Interviewer: Burying a greasy side chain pays, but burying a polar group without a partner costs. How does a small binder settle onto a site that mixes both kinds of chemistry? Our target is a 2,4-diaminopentanoate dehydrogenase C-terminal domain-containing protein from the TACK group, possibly just one domain of it.

The target sequence is MDHIEVTRMMNSAKRRIPFQKKIGTGLTKEEFMEKMKNKIITGHVGLYESISMIAAALGWKLDRIEEFDPEPVIADRDLETPYTKVPKGHVAGLKSIAKGYMNKKEVIVLNFVAYAHVPEEYDEIIIKGEPNIHEKIIGGVHGDIGTVAMVVNAIPKVLNAEPGLLTMKDIALPSAAVEDMRIYVA

The 64-residue starting minibinder is DDDFFDDDDPDSKKIKKLAKKLKKSKSKVKKKAAVILIIIAAYFASPEGKKAIIKVLEALLKSS

Designer: All the structures and binding outcomes here are computational estimates, and none has been measured. Each mutant is compared with the baseline, the best design so far. The starting binder has no reliably predicted position on the target.

Interviewer: What happens with A33E+I40S+E48P?

Designer: It gives a predicted loss, so the baseline stays. Neither version docks convincingly, so contacts cannot explain it. In general, serine gives up isoleucine's nonpolar bulk, and proline can disrupt a helix.

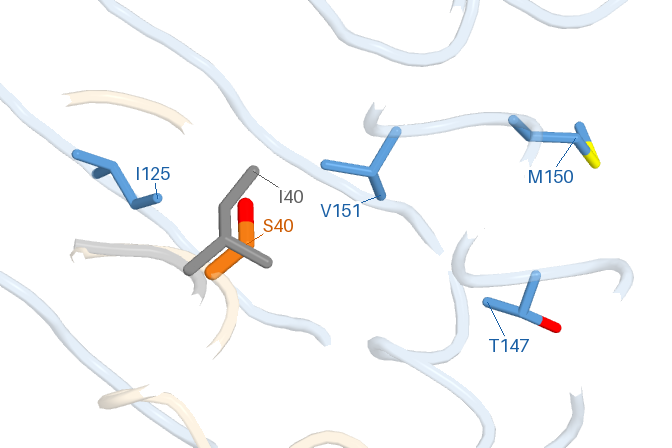
I40S near target Ile125, Thr147, Met150 and Val151, with the old side chain gray, the new one orange and target residues blue. Each close-up shows one of several predicted models, with close polar atoms joined by dashes; a bond that most other predictions lack is treated as absent in the text.

Interviewer: And D1E+E48A?

Designer: Predicted binding is essentially unchanged, and neither mutation is kept. One lengthens the acidic side chain at the binder's tip and the other removes a charge from its third helix, but the placement remains uncertain.

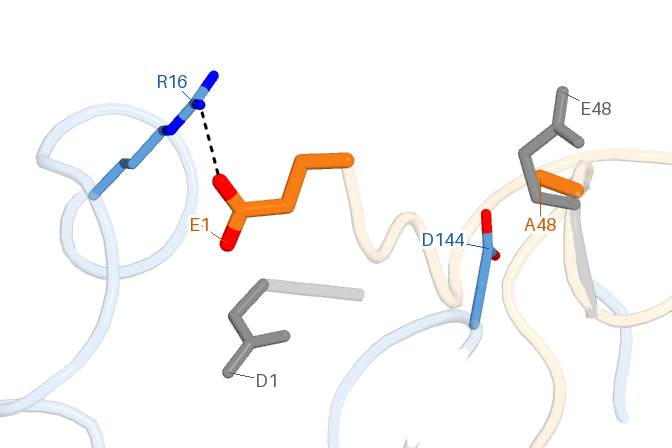
D1E+E48A near target Arg16 and Asp144, with the old binder laid onto the new pose.

Interviewer: What about Y43F alone?

Designer: That is a predicted gain, and it becomes the baseline. The binder now has a well-defined pose, with Phe43, in its second helix, against target Val6, Thr7, Arg8, Leu47, Leu110, Asn111 and Phe112. Only a hydroxyl has gone, so I infer that this largely nonpolar pocket accepts the ring but has no room or partner for that group.

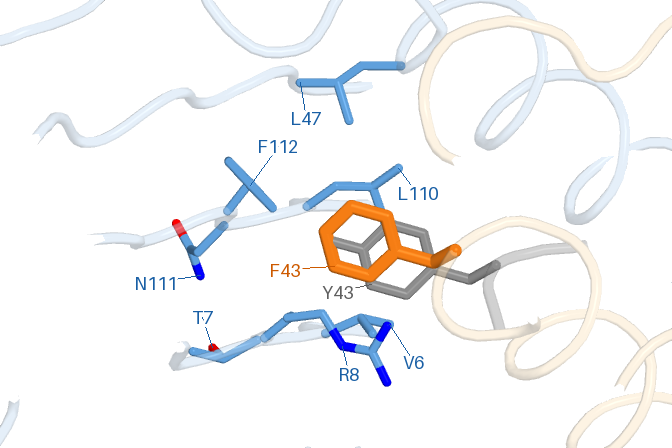
Y43F among target Val6, Thr7, Arg8, Leu47, Leu110, Asn111 and Phe112.

Interviewer: How does A42R+F44L+L60Y fare?

Designer: Predicted binding is much weaker, and the mutant is dropped. In the baseline, binder Ala42 nestles against target Ser50, Met53 and Ile54, with a backbone hydrogen bond to Ser50. Binder Phe44 covers a strand surface including target Val6, Ile125 and Val141, while binder Leu60 meets target Leu166. The mutant has no dependable pose. Arginine may crowd the alanine's space, but any of the three could be responsible.

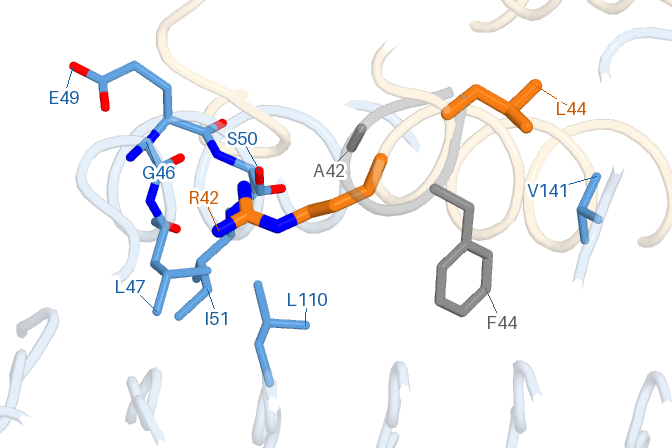
F44L+A42R near target Leu47, Glu49, Ser50 and Val141, with the mutant laid onto the earlier design's pose.

Interviewer: Suppose we take A19Y+F44Y.

Designer: The predicted effect is negative, so we keep neither. Binder Ala19, in the first helix, only grazed target Ala57, whereas binder Phe44 had broad contacts and a backbone hydrogen bond to target Arg8. With both tyrosines, the docking becomes uncertain. Extra bulk at 19 or a poorly accommodated hydroxyl at 44 could explain that.

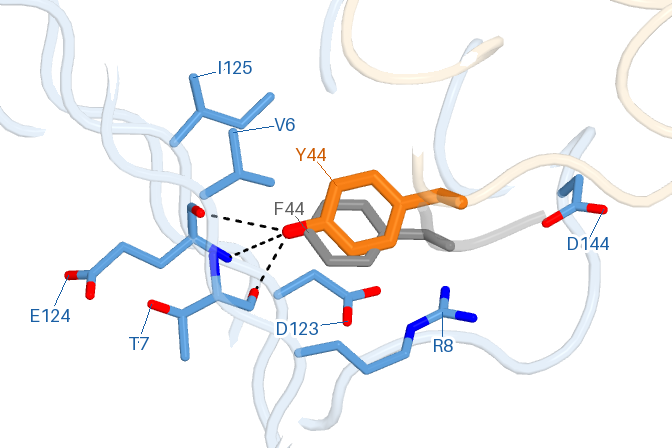
F44Y near target Val6, Arg8, Asp123, Ile125 and Asp144.

Interviewer: What does F43L+F44V+S63A do?

Designer: It is expected to reduce affinity sharply and is discarded. Binder Ser63 had no lasting contact, but both phenylalanines were well engaged, and the mutant loses its defined placement. Shrinking the two together probably leaves too much space unfilled, though we cannot separate their effects.

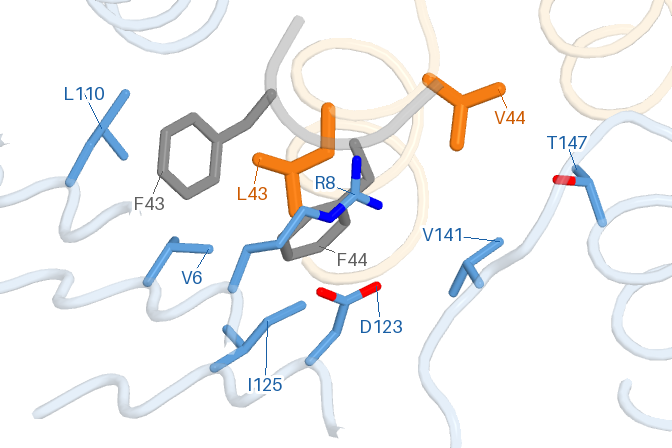
F43L+F44V near target Val6, Arg8, Leu110, Ile125 and Val141.

Interviewer: And D1G+K32V+A59E?

Designer: The predicted effect is neutral, so the baseline stands. Binder Asp1 loses its salt bridge to target Arg16, and binder position 59 loses faint contacts. Binder Val32 keeps the lysine's neighbors, target Pro131 and Leu159, and adds Ile155. These changes may cancel, or each may matter little.

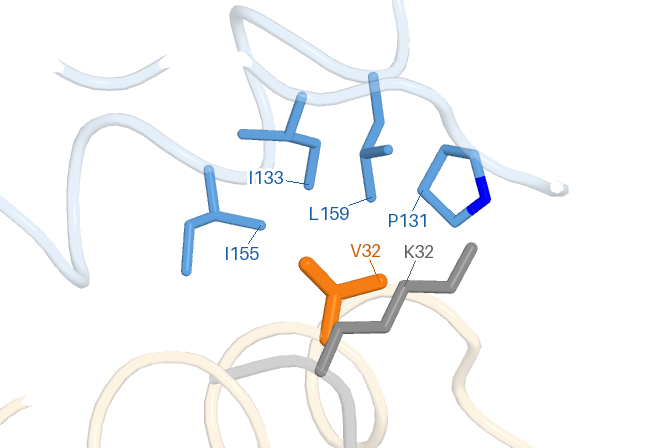
K32V beside target Pro131, Ile133, Ile155 and Leu159.

Interviewer: Where does I38T+F44I leave us?

Designer: With a predicted gain, and both carry forward. Binder Thr38 stays against target Met53 and Ala57 but lets go of Ile54. Binder Ile44 retains target Val6, Arg8, Asp123, Ile125 and Val141, while losing Thr7 and the hydrogen bond to Arg8. Contacts shrink, so they do not explain the gain. Slightly smaller side chains may seat the helix more comfortably, and evidently position 44 need not be aromatic.

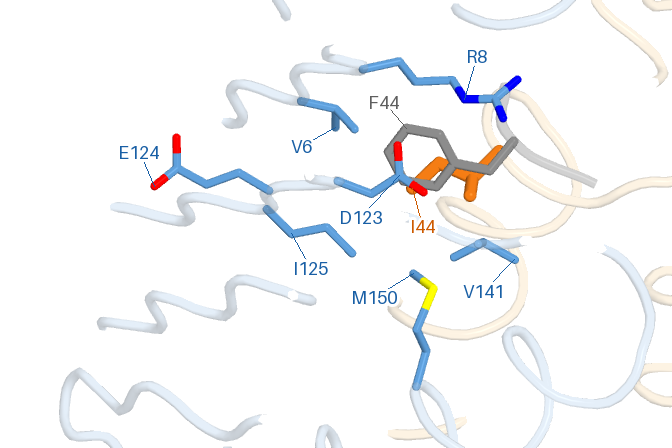
F44I near target Val6, Arg8, Asp123, Ile125 and Val141.

Interviewer: What is the verdict on F43W+V56F?

Designer: It is computed to be highly unfavorable and is set aside. Binder Phe43 occupied its pocket, and binder Val56, in the third helix, touched target Val178 and Met181. Enlarging both leaves no trustworthy pose, perhaps because one or both no longer fit.

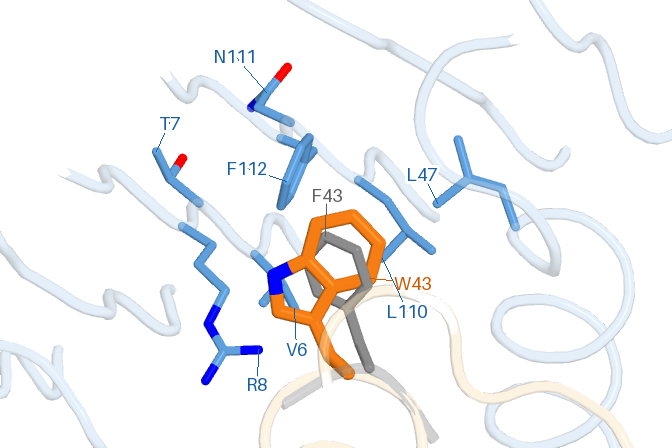
F43W among target Val6, Arg8, Leu47, Leu110 and Phe112.

Interviewer: How about D3N+K28Q+K32A?

Designer: Predicted binding hardly moves, and the mutant is not adopted. Binder position 3 loses a glancing contact with target His44, and binder Gln28 brushes target Leu159. Binder Ala32 trades the lysine's contact with target Pro131 for light ones with Ile155 and Leu159. These charges seem dispensable as a group.

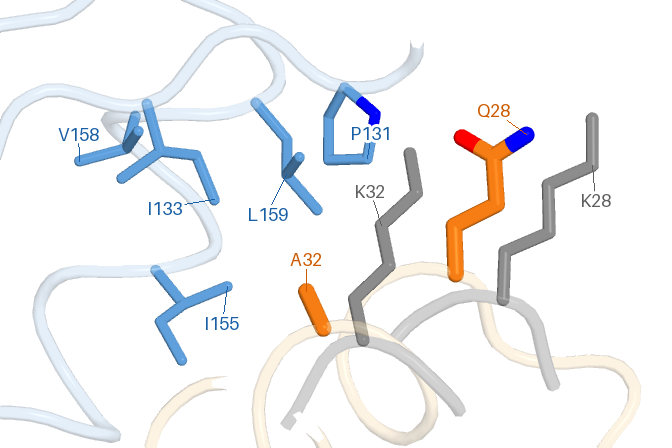
K32A+K28Q near target Pro131, Ile133, Ile155, Val158 and Leu159.

Interviewer: What comes of F5Y+K23L+K32A?

Designer: Predicted binding is stronger, making this the baseline. Binder Lys23, in the first helix, only skimmed target Ala57, Leu58 and Gly59, but Leu23 rests against Leu58, a natural nonpolar pairing. Binder Ala32 moves from target Pro131 to Leu159, and binder Tyr5 loses the phenylalanine's contact with target His44. Other contacts shift too, with binder Ile44 leaving target Val6 and Ile125. The leucine is a plausible contributor, but it is not isolated.

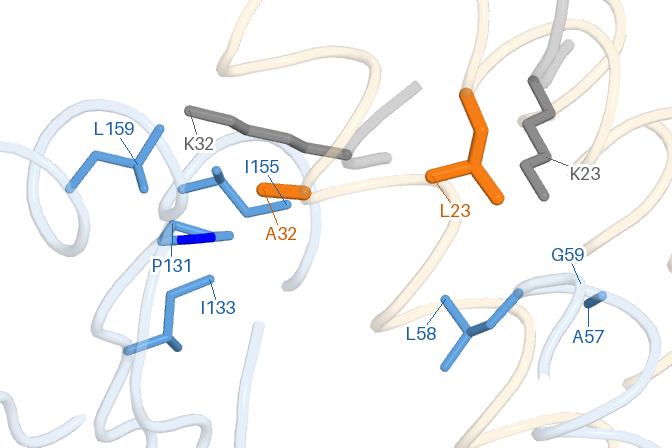
K32A+K23L near target Ala57, Leu58, Gly59, Pro131, Ile155 and Leu159.

Interviewer: And D3N+P10E+S46P?

Designer: That is expected to enhance affinity, and all three stay. Binder positions 3 and 10 have no persistent contacts before or after. Binder Pro46, in the loop after the second helix, presses against target Gly143, which serine only grazed. Binder Phe43 gains a backbone hydrogen bond to target Arg8, and binder Ile44 recovers target Val6 and Ile125. Proline may steady the turn beside them, although the credit belongs to the set.

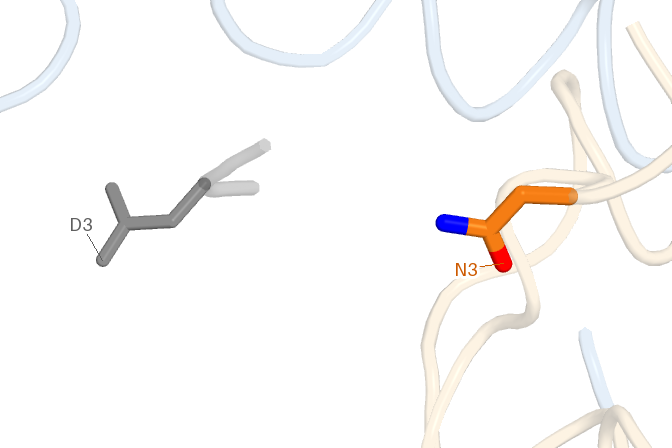
D3N with the old binder laid onto the new pose and no target residue close enough to draw.

Interviewer: What about L37V+F43W?

Designer: It brings a large predicted loss, so the baseline holds. Binder Trp43 keeps the pocket neighbors, adds target Thr7, His44 and Ser50, and hydrogen bonds to His44, but loses the backbone bond to Arg8. Binder Val37 touches target Ile155 instead of the leucine's Val152, and several outlying contacts shift. More contacts need not mean a better fit. Both mutants containing Trp43 fare badly, which suggests it is oversized, though it never appears alone.

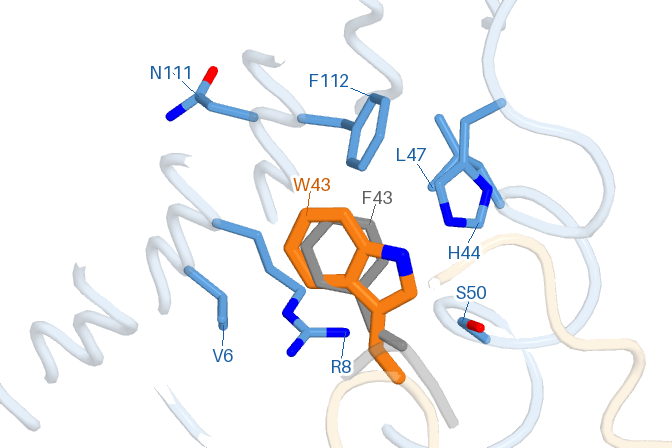
F43W near target Val6, Arg8, His44, Leu47, Ser50, Asn111 and Phe112.

Interviewer: How does S12Y+K28R+A42R compare?

Designer: The predicted effect is strongly negative, and none is kept. Binder Tyr12 adds a hydrogen bond to the backbone of target Met53, and binder Arg28 forms a salt bridge with target Glu130. However, binder Arg42 keeps the alanine's neighbors without its backbone bond to target Ser50, and binder Ile15 and Lys16 lose target Met53. Crowding along this target helix, from arginine or tyrosine, may outweigh the new bonds.

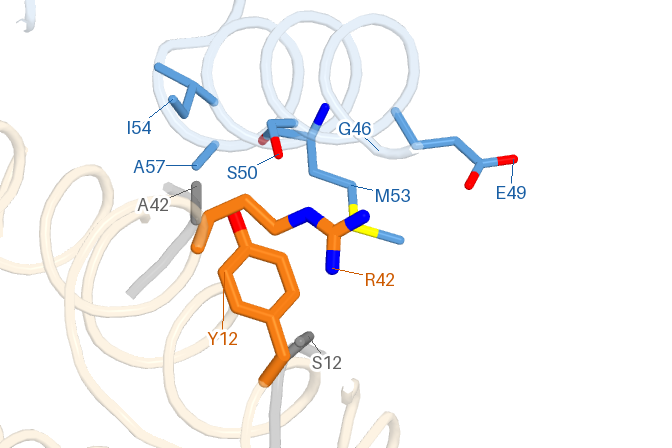
A42R+S12Y near target Gly46, Glu49, Ser50, Met53, Ile54 and Ala57.

Interviewer: And F4H+K28Q+A52S?

Designer: It is computed to be favorable and becomes the baseline. Binder position 4 stays disengaged, and binder Gln28 makes only light contacts. Binder Ser52, in the third helix, keeps the alanine's contact with target Ile145 and adds hydrogen bonds to the backbone of Gly143 and Ile145. Binder Ala32 and Pro46 lose their contacts. A small hydroxyl finding backbone partners is the likeliest explanation, though unproven.

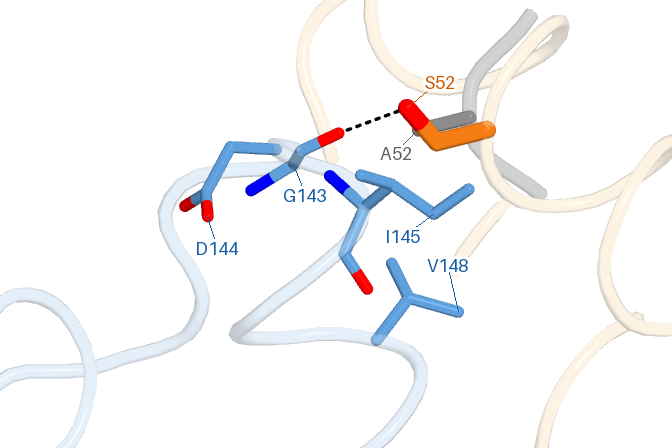
A52S beside target Gly143, Asp144, Ile145 and Val148.

Interviewer: Which design is best overall?

Designer: That last baseline, with a confidently modelled interface and far stronger predicted binding than the start. It combines Y43F, I38T+F44I, F5Y+K23L+K32A, D3N+P10E+S46P and F4H+K28Q+A52S.

Its sequence is DDNHYDDDDEDSKKIKKLAKKLLKSKSQVKKAAAVILTIIAAFIAPPEGKKSIIKVLEALLKSS

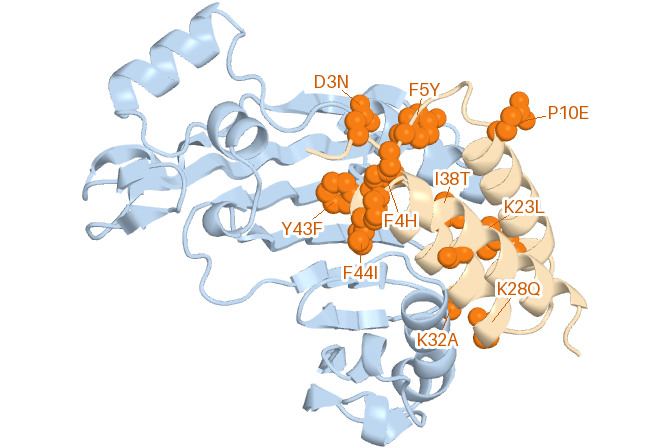
The whole final complex, with the target pale blue, the binder pale orange and side chains that differ from the start as orange spheres.

Interviewer: So what does this target want from a binder?

Designer: The predictions favor a closely fitted, mostly nonpolar second helix. The clearest preference is phenylalanine at binder position 43, in the pocket lined by target Val6, Leu47, Leu110 and Phe112. Around it, they favor a small residue at 42 against target Ser50 and isoleucine at 44 on the strands, supported by binder Val35, Ile36, Leu37, Thr38 and Ile39.

On the flanks, the favored designs place binder Leu23 against target Leu58, a proline in the turn at 46, and binder Ser52 within reach of the target backbone. Binder Ile53, Val56 and Leu60 cover target Val148 and Val152. Most of these preferences come from combined mutations, so they are less certain.

The predictions argue against tyrosine at 43 and, more tentatively, against tryptophan there, arginine at 42, or shrinking 43 and 44 together. They favor a polar group where it finds a partner without disturbing the central fit.